# A minibinder on the surface of CysO

The binder covers a patch of CysO, a sulfur carrier protein from Mycobacterium tuberculosis, that runs from a largely nonpolar helical stretch, past a loop bearing aromatic and basic side chains, to the C-terminal tail. Two helices of the 81-residue minibinder lie across this surface.

Target sequence: MNVTVSIPTILRPHTGGQKSVSASGDTLGAVISDLEANYSGISERLMDPSSPGKLHRFVNIYVNDEDVRFSGGLATAIADGDSVTILPAVAGG

Starting binder: SQVEREFKREMRKLLRQLLDNVDKMAKGLIDVSLDVLKDEFNWLMGIIKDVFPGFPSIDVSNFTADELMQAIEYVIDILSQ

All structures and effects on binding described here are computed, not measured. Each candidate is compared with the reference, the best design so far, which is initially the starting binder. Residues belong to the binder unless labelled as target or CysO residues.

## Helix 2 and the CysO loop

Predicted annotation for E40->V/W43->Q: strongly affinity-reducing. In the reference, W43 lies against target H56, F58, V59 and P88 and hydrogen-bonds to the target R45 backbone, while E40 bonds to the target A91 backbone. The candidate has no reliable pose. Losing the broad indole ring is a plausible cause, though neither mutation is tested alone.

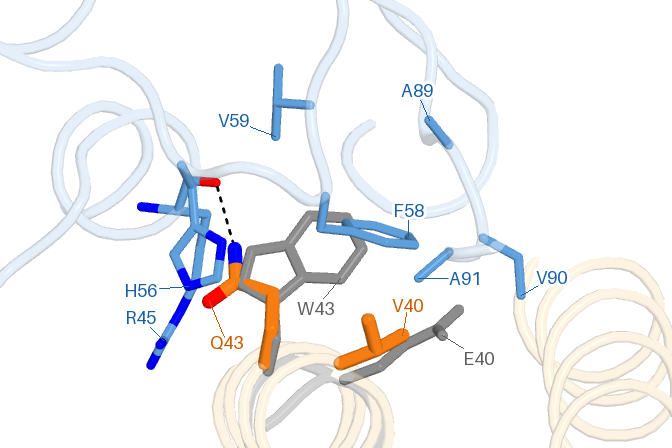
W43->Q and E40->V near target R45, F58 and A91, with old side chains gray, new ones orange and target residues blue. Dashes in these pictures mark polar contacts in a single prediction; a bond that most other predictions lack is treated as absent in the text.

The V3->I/D39->E/I47->L variant is likely to bind the target about as well as the reference. I3 additionally reaches target G16, E39 keeps the salt bridge to target R57, and L47 loses target L11. These conservative mutations seem tolerated together, but are not carried forward.

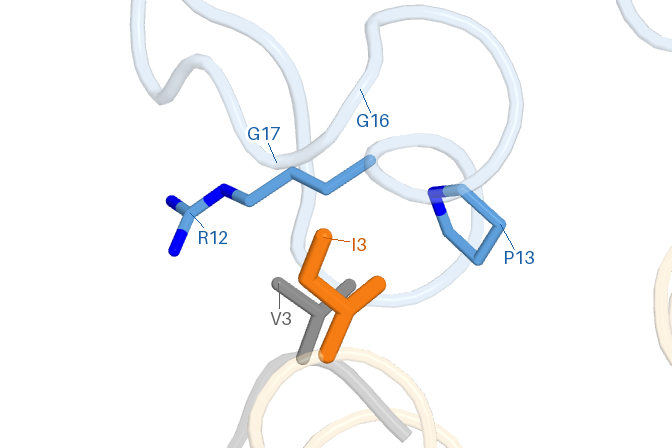
V3->I beside target R12, P13, G16 and G17.

## Helix 1 and its neighbours

Where F7->V/M11->Y/E40->I is made, predicted affinity falls sharply, and no dependable complex emerges. F7 and M11 ordinarily cover target I10, with F7 also meeting target P13. Shrinking one and enlarging the other may spoil that fit, while isoleucine cannot supply a side-chain hydrogen bond at position 40.

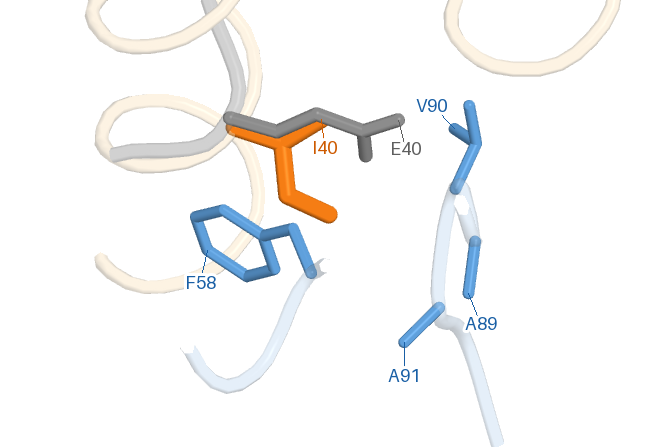
E40->I beside target F58, A89, V90 and A91.

According to the prediction, V3->I/Q17->K/D39->E makes the binder slightly better at holding the target. The mutated positions keep their partners: target P13 and G17 for I3, target V90 for K17, and target R57 and F58 for E39. V36 gains target R57, but E40 loses its hydrogen bond, so the contacts offer no clear explanation. This candidate becomes the reference.

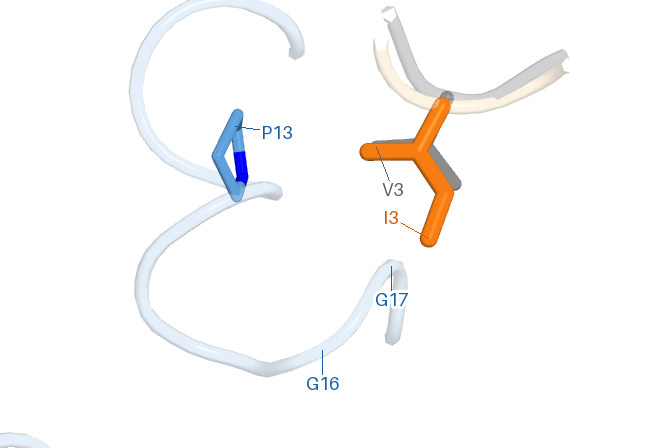
V3->I beside target P13, G16 and G17.

Predicted annotation for V36->K/W43->Q/S57->D: strongly affinity-reducing. The binder cannot be placed with confidence. The W43 ring is gone, and lysine brings positive charge to a position that rests on target R57; either could hurt. S57 has no stable target contact to lose.

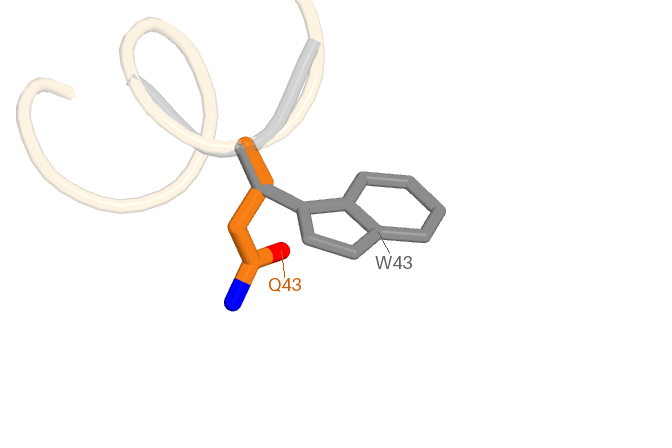
W43->Q, with the old binder overlaid on the new pose.

The I3->Y/F7->I/D50->Q variant is likely to bind far less avidly than the reference. D50 normally hydrogen-bonds to target H14 and forms a salt bridge with target R45, which neutral glutamine cannot do. The other mutations reshape side chains around target P13. Without a trustworthy pose, the cause stays open.

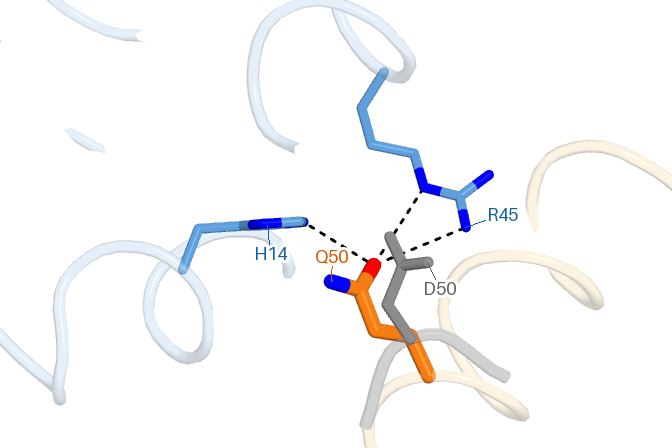
D50->Q beside target H14 and R45.

## Around target F58 and the tail

Where E6->S/E40->Y is made, modelled affinity climbs. Y40 retains target F58, adds target A91 and hydrogen-bonds to the target A89 backbone, while position 6 still only grazes target T9. A ring with a polar tip may suit this mix of nonpolar surface and exposed backbone, although S6 could contribute. Both mutations enter the reference.

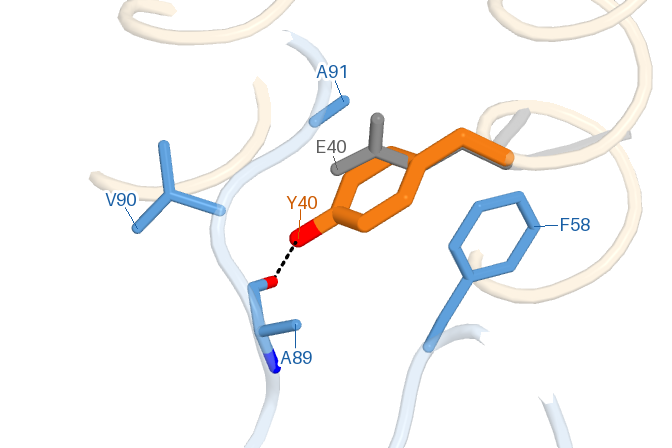
E40->Y beside target F58, A89, V90 and A91.

According to the prediction, Y40->E/L44->Y/G54->D makes the binder better at holding the target. The restored E40 bonds to the target A91 backbone, and W43 regains target I10. Y44 merely brushes target V90 and D54 has no steady partner, so the contacts explain little, but tyrosine at 40 is evidently dispensable. This is the new reference.

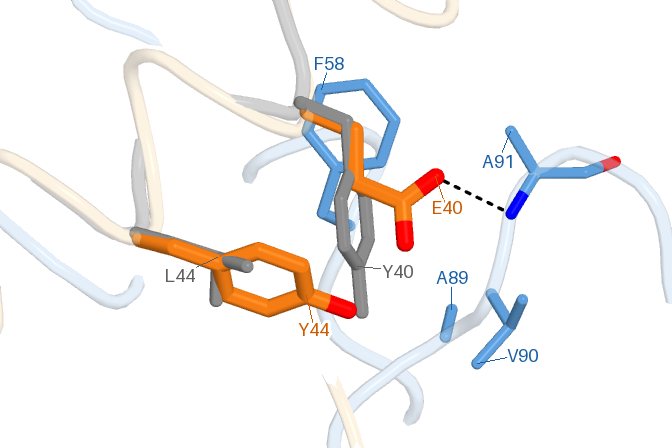
Y40->E and L44->Y near target F58, A89, V90 and A91.

Predicted annotation for V36->W/E39->L/E40->V: strongly affinity-reducing. All three positions still touch target F58, but the salt bridge to target R57 and the hydrogen bond to target A91 vanish, and W43 loses target I10 and V59. Nonpolar bulk here appears a poor substitute for polar pairing.

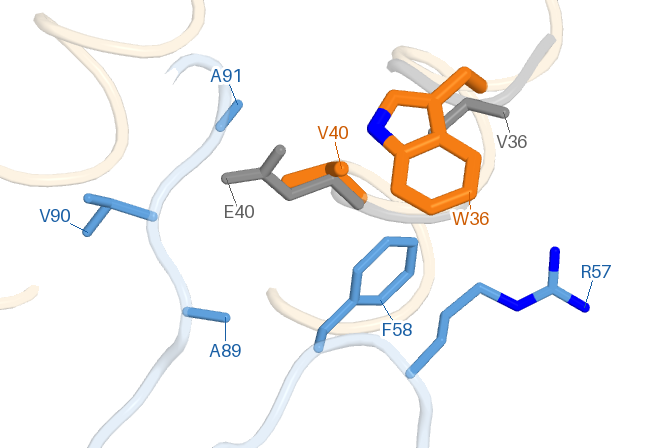
V36->W and E40->V near target R57, F58 and A91.

## The middle of the interface

The E10->S/W43->I/I47->W variant is likely to bind far less avidly than the reference. All three original side chains touch target I10, and I47 also meets target L11 and R45. No convincing pose remains, suggesting that a tryptophan one turn along the helix cannot stand in for W43 in this combination.

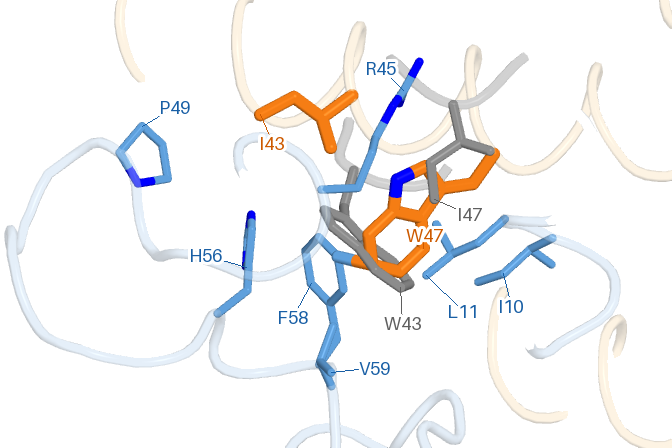
W43->I and I47->W near target I10, L11, R45 and F58.

Where E40->F/W43->L is made, computed affinity drops steeply. F40 spreads along target A89, V90 and A91 but makes no hydrogen bond. L43 keeps only target H56 and has no indole NH to offer the target R45 backbone. Extra packing on the tail apparently cannot offset these losses.

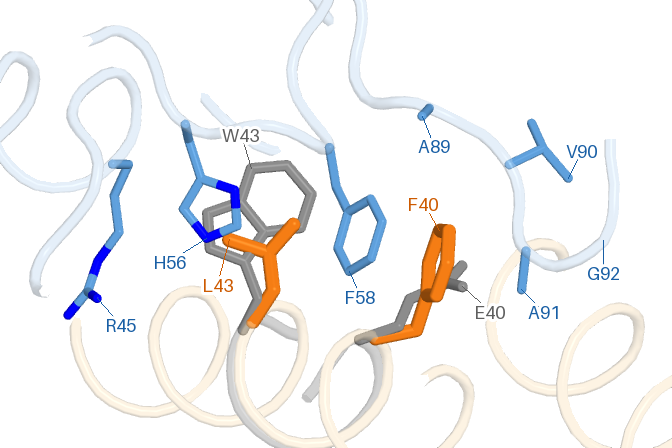
W43->L and E40->F near target R45, H56, F58 and V90.

According to the prediction, S6->T/I47->L/D50->Y makes the binder much worse at holding the target, leaving its placement uncertain. L47 is tolerated in an earlier candidate and position 6 hardly touches CysO, so suspicion falls on losing the D50 links to target H14 and R45.

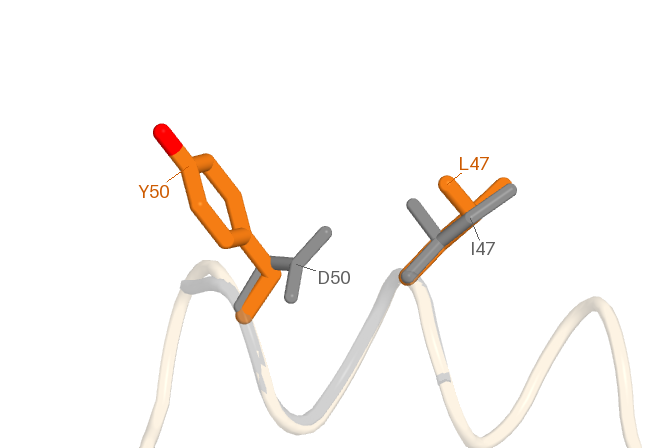
I47->L and D50->Y, with the old binder overlaid on the new pose.

Predicted annotation for F7->I/E39->F: strongly affinity-reducing. The mutations remove the ring lying on target I10 and P13 and the charge paired with target R57. Either loss could explain why no reliable complex is found.

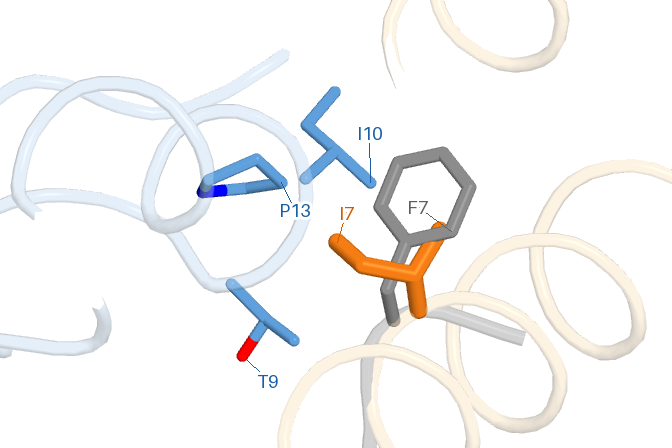
F7->I beside target T9, I10 and P13.

The G46->D/I47->D variant is likely to bind far less avidly than the reference, and has no credible pose. In the reference, the G46 backbone hydrogen-bonds to target R45, and I47 covers target I10 and L11. Burying a carboxylate against those nonpolar residues would probably be costly, since it must shed water to fit.

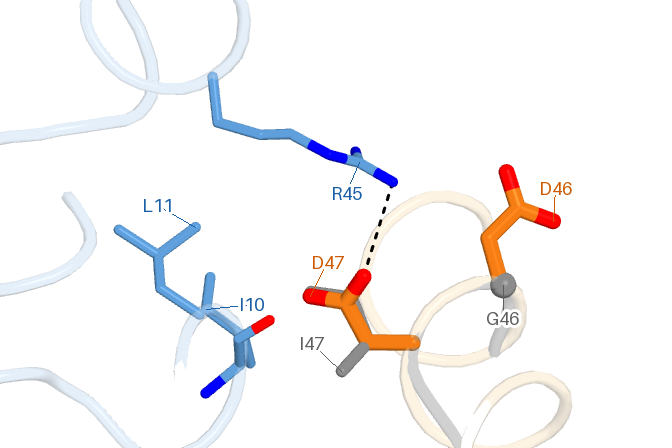
I47->D and G46->D near target I10, L11 and R45, with the old binder overlaid on the new pose.

## Along both helices

Where S6->E/K17->Q/G46->D is made, predicted affinity slips slightly. Q17 loses the hydrogen bond from K17 to the target G93 backbone and only skims target V90. D46 touches target R45 without the earlier hydrogen bond. So mild a decline points to I47->D as the main problem in the previous candidate.

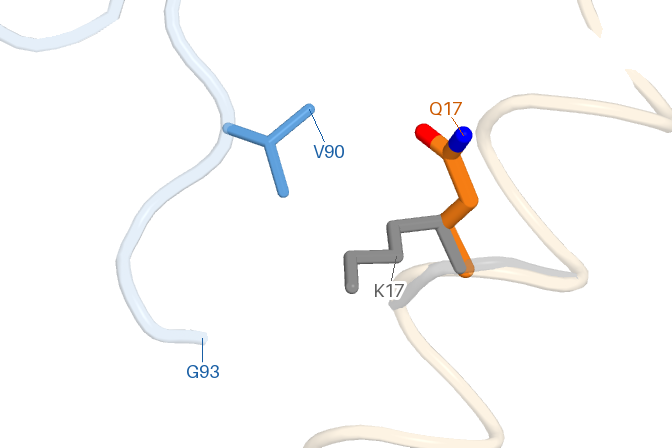
K17->Q beside target V90 and G93.

According to the prediction, S6->D/E40->Q leaves the binder about as good at holding the target. Q40 stays on target F58 and bonds to the backbone of target A89 and A91, while D6 scarcely reaches target T9. Position 40 seems not to need a charge. The reference stands.

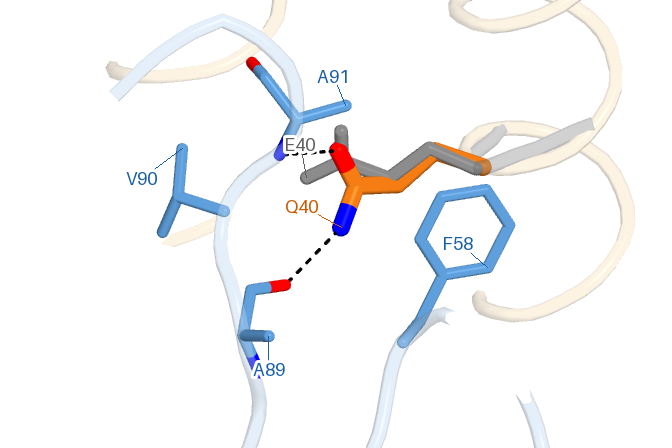
E40->Q beside target F58, A89, V90 and A91.

Predicted annotation for I3->V/V36->K/W43->K: strongly affinity-reducing. No pose is dependable. Valine at 3 is tolerated in the starting binder, so the likelier causes are the missing W43 ring and the new positive charges at positions that face target R57 and R45 in the reference.

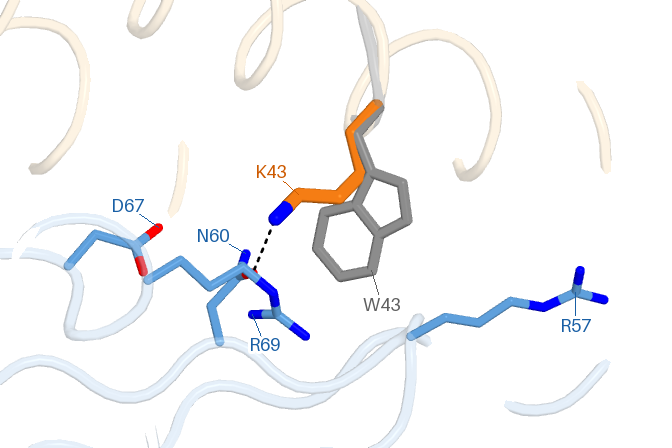
W43->K near target R57, N60, D67 and R69, with the old binder overlaid on the new pose.

The M25->K/E40->Q variant is likely to bind slightly less avidly than the reference, which is retained. Q40 again bonds to the backbone of target A89 and A91, and position 25 has no steady target contact before or after. The contacts do not explain the small decline.

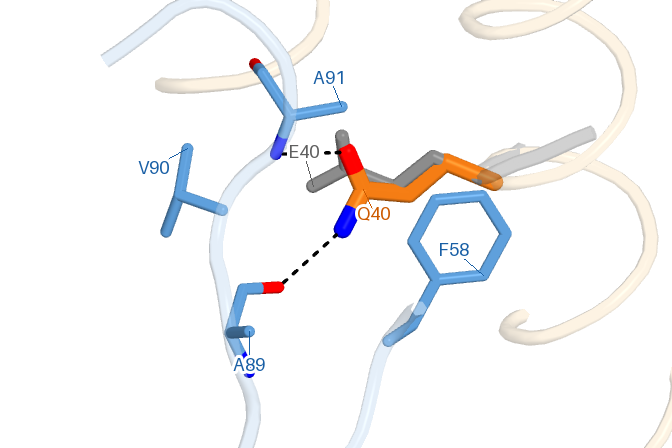
E40->Q near target F58, A89, V90 and A91.

## What CysO wants from a binder

The best design carries V3->I/E6->S/Q17->K/D39->E/L44->Y/G54->D. It is predicted to bind far better than the start, with a confidently modelled interface.

Final sequence: SQIERSFKREMRKLLRKLLDNVDKMAKGLIDVSLDVLKEEFNWYMGIIKDVFPDFPSIDVSNFTADELMQAIEYVIDILSQ

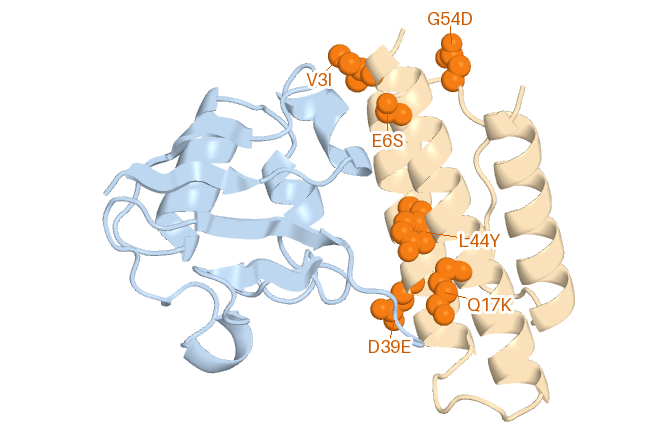
The final complex, with CysO pale blue, the binder pale orange and side chains that differ from the start as orange spheres.

The predictions favor a nonpolar centre: tryptophan at 43, phenylalanine at 7 against target I10 and P13, and isoleucine or leucine at 47. Around it they favor acidic residues at 39 and 50, paired with target R57 and R45, and a compact valine at 36. Toward the tail they lean to lysine at 17 and accept glutamate, glutamine or tyrosine at 40, each able to hydrogen-bond to the target backbone. S6, Y44 and D54 accompany predicted gains without a clear contact role.

Because the mutations come in groups, these preferences are inferences. The predictions argue against replacing W43 or F7, removing the charge at 39 or 50, placing lysine at 36 or aspartate at 47, and making position 40 purely nonpolar.